# Minibinder variants against ubiquitin-conjugating enzyme spm2

The target was ubiquitin-conjugating enzyme spm2 from Schizosaccharomyces pombe.

Target sequence: MAKVPRNFKLLEELEKGEKGLGESSCSYGLTNADDITLSDWNATILGPAHSVHENRIYSLKIHCDANYPDAPPIVTFVSRINLPGVDGETGKVNPHKIDCLRHWKREYSMETVLLDLKKEMASSSNRKLPQPPEGSTFF

Starting binder sequence: DESEMLDRVVRVFKRLARRYREKNGDKPADMVFSFGPDGTVATISIRAILAMSDAELKAAFREVWRAYRRLNR

Predicted complex (target, then binder):
């Protein structure tokens, strides 16, 4: 498959996010609808069933710099979460703790990242971790 | 398929360009295509995007993509 320029990939991701992702528990869109740089995105994850996250909606911010998709996006939780790999003071996701961010491939997408984060929330080691109050935020 | 991707890219880009104009008026702005850390770029203005037909914009984007592939093989 021929490599796709950053802006073509992000415009495709924008359309996919607007039409609704195949996985209904995650969503994303531009923070500002007129952001022609396609850099700053809001995202949500519905907490997985059978975990302490169940029925909570987690808000995240995703930043795609000029090197995306050759480099992974930068991901920060807005909603507070107690999860290994998420900084307890800032909400920033440590890329070394999430499979797709640690072993990033340019074929991956914002959806890939959201699905991996949901998988971490549902894992046996994490699904029962005590959580901050619902609705609390890092910022 | 590349042709289908380019059709989607044209539609979405025109929608984004219209939103930019609605909020910012005729303020000049360009979409910038960077071809890597070496600084090679191509640009297209919001005004040009909105003035071009879908077929013209698709052809321009095809050329941008071909140039990108030559520099990133």
């Amino acid at each position: 498959m021929a490599k796709v320029p950053r802006n073509f990939k992000l415009l495709e991701e924008l359309e996919k996010g607007e039409k609704g992702l195949g996985e209904s528990s995650c969503s994303y869109g531009l923070t500002n609808a007129d952001d022609i740089t396609l850099s700053d995105w809001n995202a949500t994850i519905l907490g997985p069933a059978h975990s302490v996250h169940e029925n909570r909606i987690y808000s995240l911010k995703i930043h795609c710099d000029a090197n995306y998709p050759d480099a992974p996006p930068i991901v920060t939780f807005v909603s507070r979460i107690n999860l290994p790999g998420v900084d307890g003071e800032t909400g920033k996701v440590n890329p070394h703790k999430i499979d797709c961010l640690r072993h990033w491939k340019r074929e991956y997408s914002m959806e890939t990242v959201l699905l991996d984060l949901k998988k971490e929330m549902a894992s046996s080691s994490n699904r029962k971790l005590p959580q901050p109050p619902e609705g609390s935020t890092f910022f | 398929d590349e042709s289908e991707m380019l059709d989607r890219v044209v539609r979405v880009f025109k929608r984004l360009a219209r939103r930019y104009r609605e909020k910012n008026g005729d303020k000049p702005a360009d979409m910038v295509f960077s071809f890597g850390p070496d600084g090679t770029v191509a640009t297209i203005s919001i005004r040009a995007i909105l003035a071009m037909s879908d077929a013209e914009l698709k052809a321009a984007f095809r050329e941008v993509w071909r140039a990108y592939r030559r520099l990133n093989r």

All structures were predicted, and the binding outcomes were computed from them rather than measured.

## Mutant 1

Changing the binder's leucine 6 to tryptophan, arginine 8 to serine and arginine 15 to asparagine was predicted to be severely damaging, so the starting design remained the reference. Leu6 had packed against target Phe8, while Arg8 and Arg15 had formed salt bridges with target Glu12 and Glu18. Losing complementary charges may have hurt, but the mutant could not be placed reliably on the target.

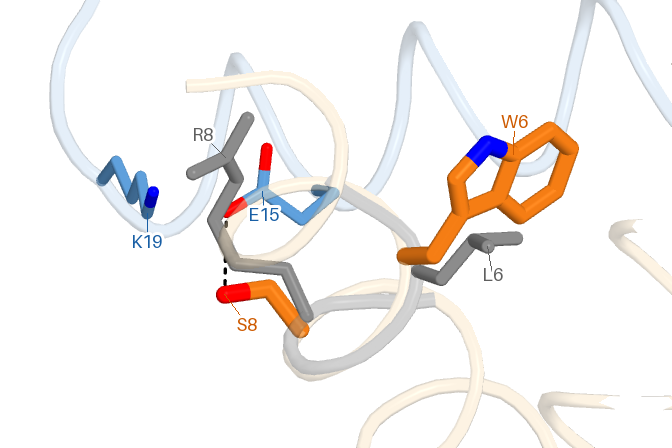
Arginine 8 to serine and leucine 6 to tryptophan near target Glu15 and Lys19, with the old binder overlaid on the new pose (old side chains gray, new orange, target residues blue). These views use one predicted model apiece and draw its polar contacts as dashes; a bond that most other predictions lack is treated as absent in the text.

## Mutant 2

With methionine 5 to lysine, valine 9 to glutamate and valine 12 to tyrosine, the binder ranked far lower and was dropped. Lys5 traded hydrophobic packing for a salt bridge with target Glu12. Glu9 put a negative charge against target Phe8 and Leu11, near the like-charged Glu12, which was probably costly. Tyr12 hydrogen-bonded to target Glu18 but lost valine's contact with Leu14.

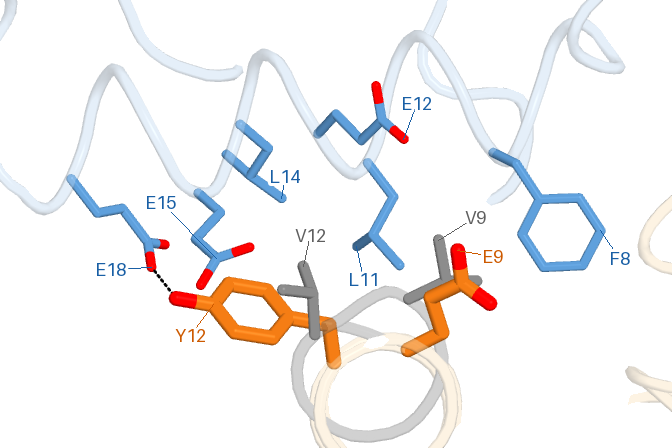
Valine 12 to tyrosine and valine 9 to glutamate, with target Phe8, Leu11, Glu12, Leu14, Glu15 and Glu18.

## Mutant 3

Substituting valine 12 to methionine, arginine 19 to methionine and phenylalanine 61 to tryptophan made the modelled interaction much weaker, and the reference stood. Val12 had rested on target Leu11, Leu14 and Glu15, Arg19 had paired with target Glu18, and Phe61 had touched target Phe8. No dependable binding geometry emerged, leaving crowding and lost charge as conjectures.

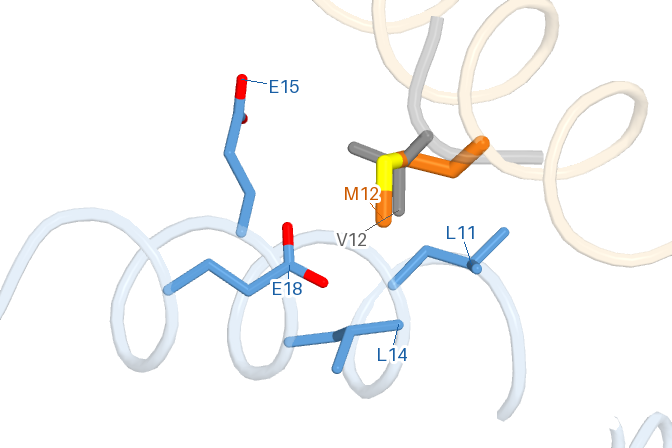
Valine 12 to methionine, with target Leu11, Leu14, Glu15 and Glu18.

## Mutant 4

The combination of valine 9 to alanine, phenylalanine 61 to leucine and tryptophan 65 to leucine was predicted to be tolerated, without displacing the reference. All three smaller side chains still reached target Phe8. Leu65 lost tryptophan's hydrogen bond to the target Lys3 backbone but kept its packing on Val4 and Pro5, suggesting that aliphatic residues could serve this patch.

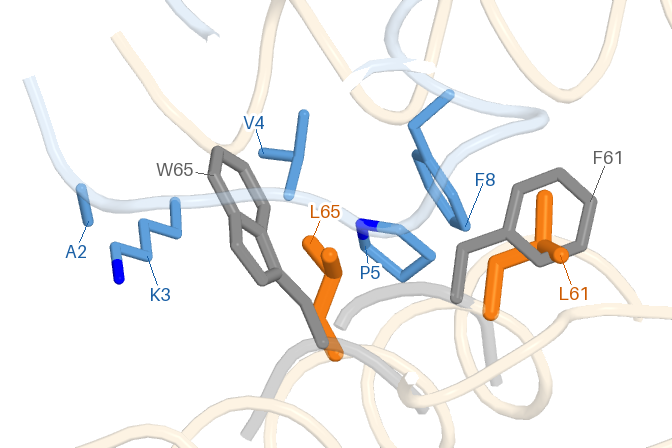
Tryptophan 65 to leucine and phenylalanine 61 to leucine, with target Lys3, Val4, Pro5 and Phe8.

## Mutant 5

For valine 12 to alanine, phenylalanine 13 to tyrosine and arginine 73 to glutamine, the predicted effect was strongly negative, and the mutant was set aside. Ala12 retained only target Leu11, and position 73 had no lasting contact. Tyr13 added a hydrogen bond to target Asn7, though its hydroxyl may have been costly to bury near Leu11.

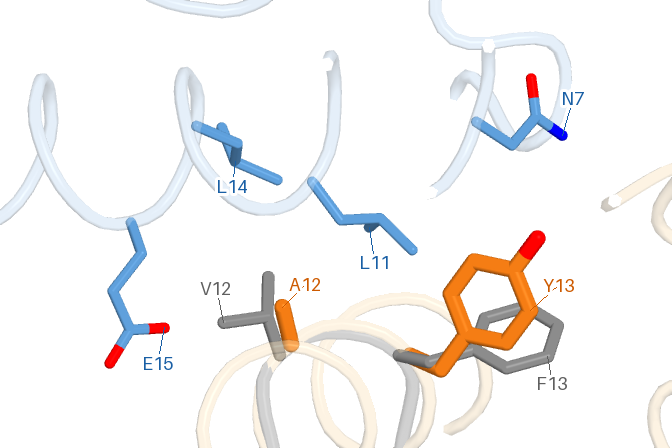
Valine 12 to alanine and phenylalanine 13 to tyrosine, with target Asn7, Leu11, Leu14 and Glu15.

## Mutant 6

A binder carrying asparagine 24 to histidine, phenylalanine 61 to leucine and asparagine 72 to glutamine ranked about level with the reference and was not adopted. His24 preserved the hydrogen bond to target Asp34, Leu61 stayed on target Phe8, and Gln72 settled against target Lys3. Binder Met5 lost its packing with no evident net cost.

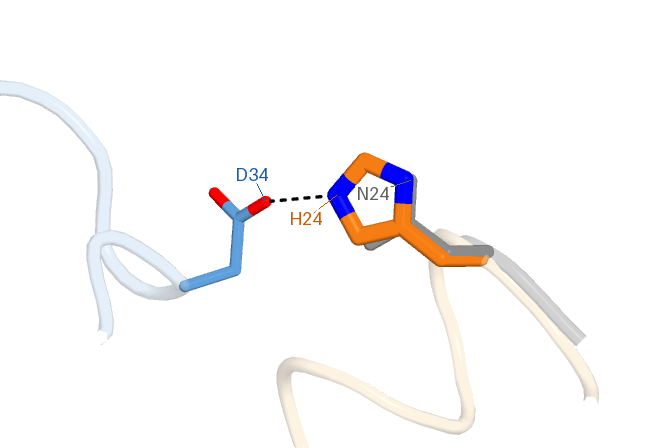
Asparagine 24 to histidine, with target Asp34.

## Mutant 7

After aspartate 1 to serine, valine 12 to alanine and tryptophan 65 to leucine, the binder ranked far higher and became the reference. Ser1 made no stable contact, Ala12 lay against target Leu11 and Glu15, and Leu65 covered target Val4, Pro5 and Phe8. Binder Val9 gained target Leu11, and binder Arg15 gained a salt bridge with target Glu15. Smaller side chains may have let the helices seat better. However, Ala12 and Leu65 had each appeared earlier without a gain, so neither could be credited alone.

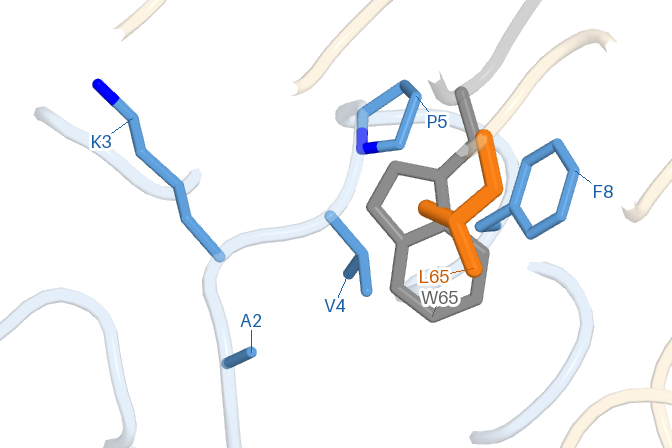
Tryptophan 65 to leucine, with target Lys3, Val4, Pro5 and Phe8.

## Mutant 8

Introducing methionine 31 to histidine, phenylalanine 61 to tryptophan and leucine 65 to isoleucine left the modelled interaction essentially unchanged, and mutant 7 remained the reference. His31 lost methionine's contacts with target Asn7 and Leu38, and Ile65 lost target Val4. Trp61 reached beyond target Phe8 to Asn7 and Leu11, perhaps compensating.

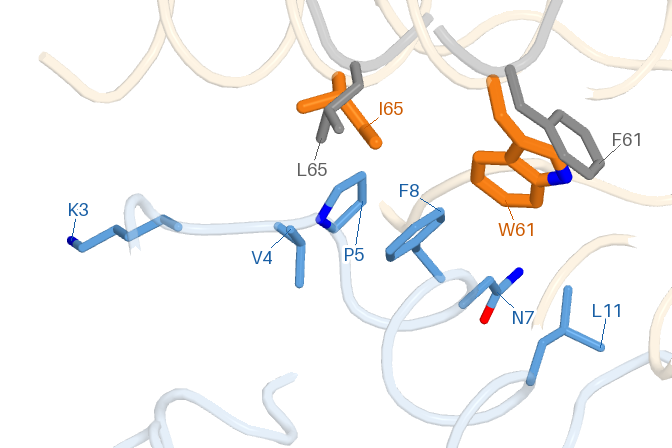
Leucine 65 to isoleucine and phenylalanine 61 to tryptophan, with target Val4, Pro5, Asn7, Phe8 and Leu11.

## Mutant 9

Together, phenylalanine 13 to methionine, glycine 36 to alanine, phenylalanine 61 to leucine and arginine 69 to glutamine were predicted to be slightly advantageous, and all were carried forward. Met13 and Leu61 kept the hydrophobic contacts with target Leu11 and Phe8, respectively. Gln69 gave up a hydrogen bond to the target Lys3 backbone, and Ala36 had no persistent target partner. These contacts did not clearly explain the gain.

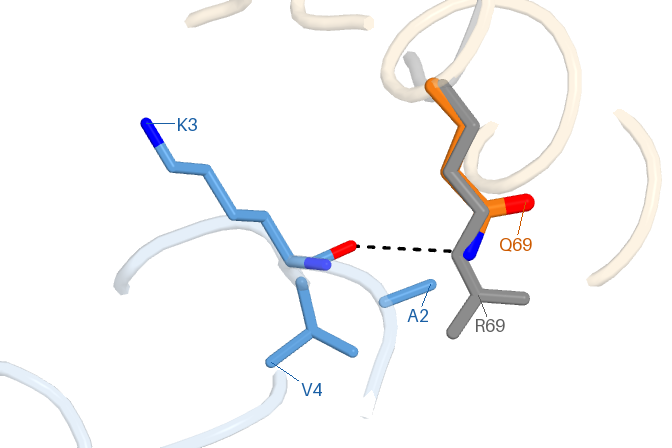
Arginine 69 to glutamine, with target Ala2, Lys3 and Val4.

## Mutant 10

The substitutions were methionine 5 to arginine, alanine 12 to arginine and leucine 16 to tyrosine. The modelled interaction became much weaker, so mutant 9 stayed the reference. Arg5 paired with target Glu12, and Arg12 with target Glu15 and Glu18, but binder Arg8 and Arg15 each lost a salt bridge, suggesting competition for the same glutamates. Arg5 also left target Phe8, while Tyr16 gained hydrogen bonds to the target backbone but lost its Leu38.

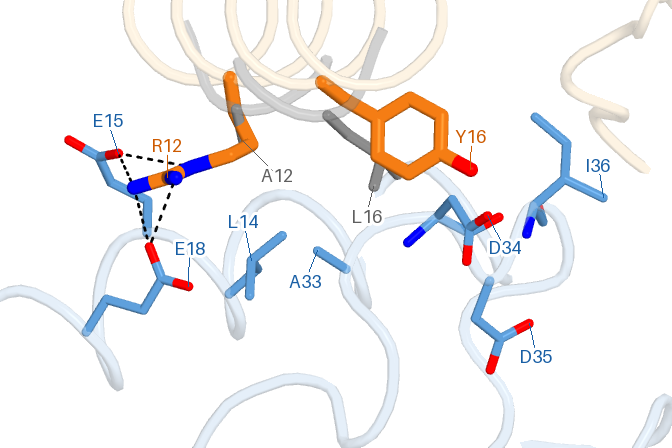
Leucine 16 to tyrosine and alanine 12 to arginine, with target Glu15, Glu18, Asp34 and Ile36.

## Mutant 11

Asparagine 24 to histidine, phenylalanine 35 to leucine and arginine 73 to glutamine had a slightly positive predicted effect, making this the new reference. His24 hydrogen-bonded to target Asp34 as asparagine had, and loop positions 35 and 73 made no consistent target contact. The interface offered no clear reason for the improvement.

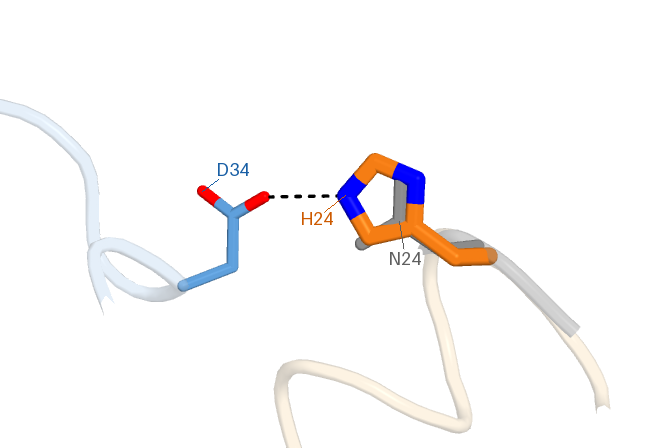
Asparagine 24 to histidine, beside target Asp34.

## Mutant 12

With arginine 19 to isoleucine, tyrosine 68 to phenylalanine and glutamine 69 to tryptophan, the predicted effect was neutral and the reference was retained. Ile19 lost the salt bridge to target Glu18 but packed against Ala33 and Asp34, and Phe68 kept tyrosine's packing. Trp69 engaged target Ala2 and the Lys3 backbone, possibly offsetting the lost charge.

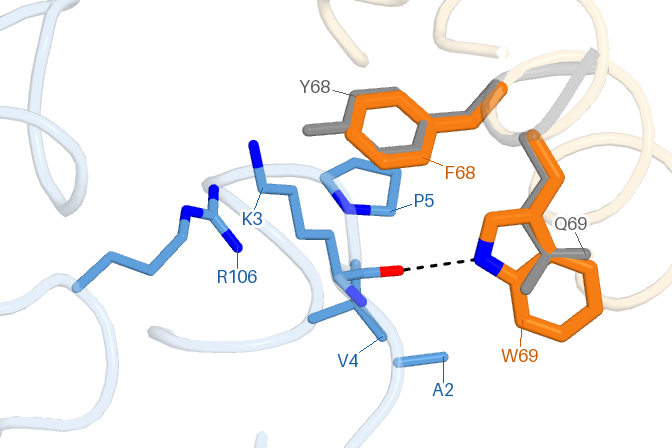
Tyrosine 68 to phenylalanine and glutamine 69 to tryptophan, with target Ala2, Lys3, Val4, Pro5 and Arg106.

## Mutant 13

This mutant combined arginine 19 to tryptophan, histidine 24 to tyrosine and tyrosine 68 to methionine. It ranked far lower and was discarded. Tyr24 kept the bond to target Asp34, and Trp19 lost the salt bridge to target Glu18, a loss mutant 12 had absorbed. Met68 held target Pro5 but not Lys3 or Val4, so the missing ring was a plausible cause, as was the bulk of Trp19.

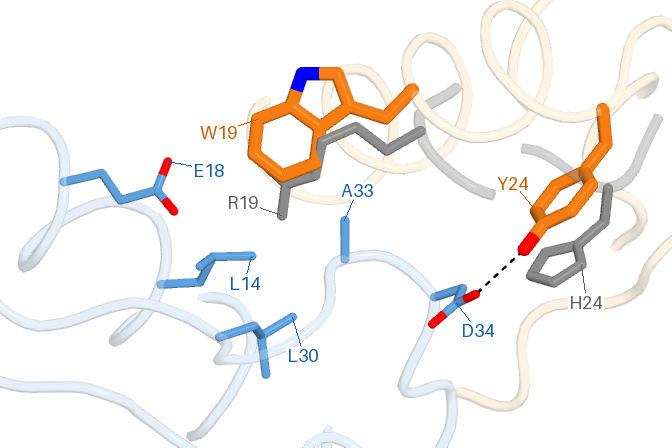
Arginine 19 to tryptophan and histidine 24 to tyrosine, with target Glu18, Ala33 and Asp34.

## Mutant 14

Methionine 5 to asparagine, methionine 13 to tyrosine and methionine 31 to valine were jointly predicted to be highly damaging and were not kept. Asn5 and Val31 only grazed the target, and binder Val9 lost target Phe8 and Leu11, thinning the hydrophobic contact. Tyr13 again hydrogen-bonded to target Asn7 in a poorly ranked mutant, which suggested that this site disfavored its hydroxyl.

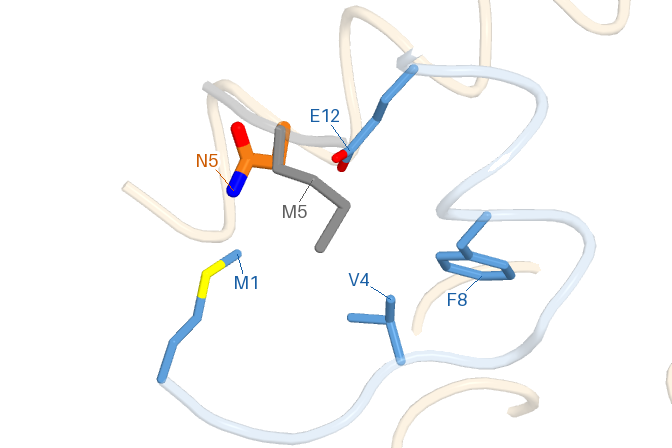
Methionine 5 to asparagine, with target Met1, Val4, Phe8 and Glu12.

## Mutant 15

Changing arginine 8 to serine, phenylalanine 33 to tryptophan and glutamine 69 to histidine was predicted to be tolerated, and the reference did not change. Ser8 lost the salt bridge to target Glu12. In possible compensation, Trp33 added target Leu11 to its contacts with Asn7 and Phe8, and His69 hydrogen-bonded to the target Lys3 backbone.

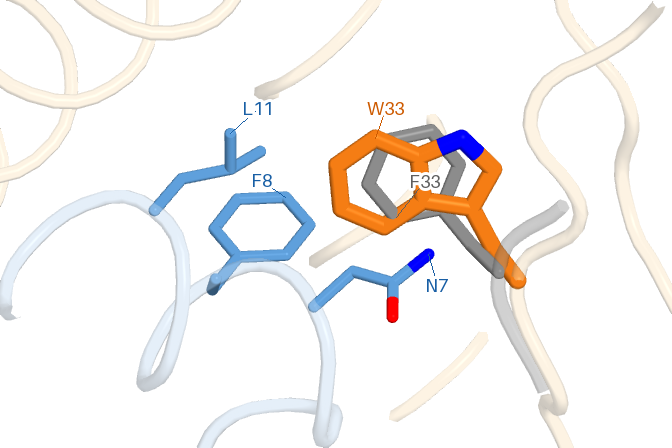
Phenylalanine 33 to tryptophan, with target Asn7, Phe8 and Leu11.

## What the predictions favored

Mutant 11 was the best design and ranked far higher than the start, carrying the substitutions of mutants 7, 9 and 11.

Final binder sequence: SESEMLDRVVRAMKRLARRYREKHGDKPADMVFSLAPDGTVATISIRAILAMSDAELKAALREVLRAYQRLNQ

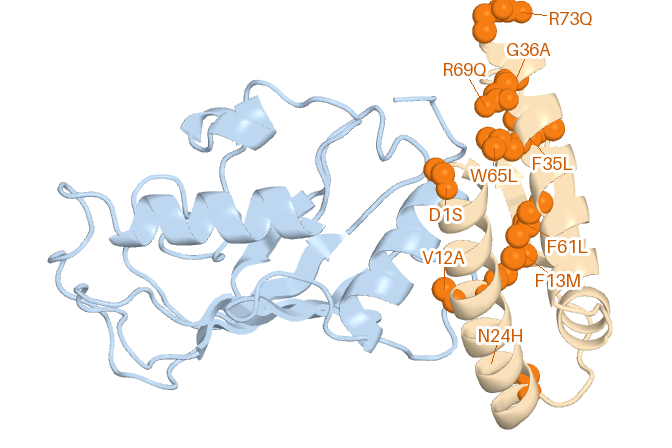
The final complex, with the target pale blue, the binder pale orange and side chains that differ from the start as orange spheres.

Because substitutions always came in groups, preferences at single positions remained inferences. The predictions favored hydrophobic cover over target Phe8 and Leu11, supplied by binder Met5, Leu6, Val9, Ala12, Met13, Met31, Phe33, Leu61, Val64 and Leu65. They favored a small residue at 12 and a nonpolar one at 13, while 61 and 65 accepted both aliphatic and aromatic side chains.

Around this core, they favored binder arginines at 8, 11, 15 and 19 facing target Glu12, Glu15 and Glu18, although Arg8 or Arg19 could be spared in some combinations. Binder Leu16 and Tyr20 covered target Ile36, asparagine or histidine at 24 bonded to target Asp34, and an aromatic ring at 68 spanned target Lys3 to Pro5.

The choices to avoid, seen only in mutants that ranked far lower, were large residues at 12, tyrosine at 13, polar or charged residues at 5, and glutamate at 9. Added salt bridges and hydrogen bonds did not rescue the predicted binding of those mutants.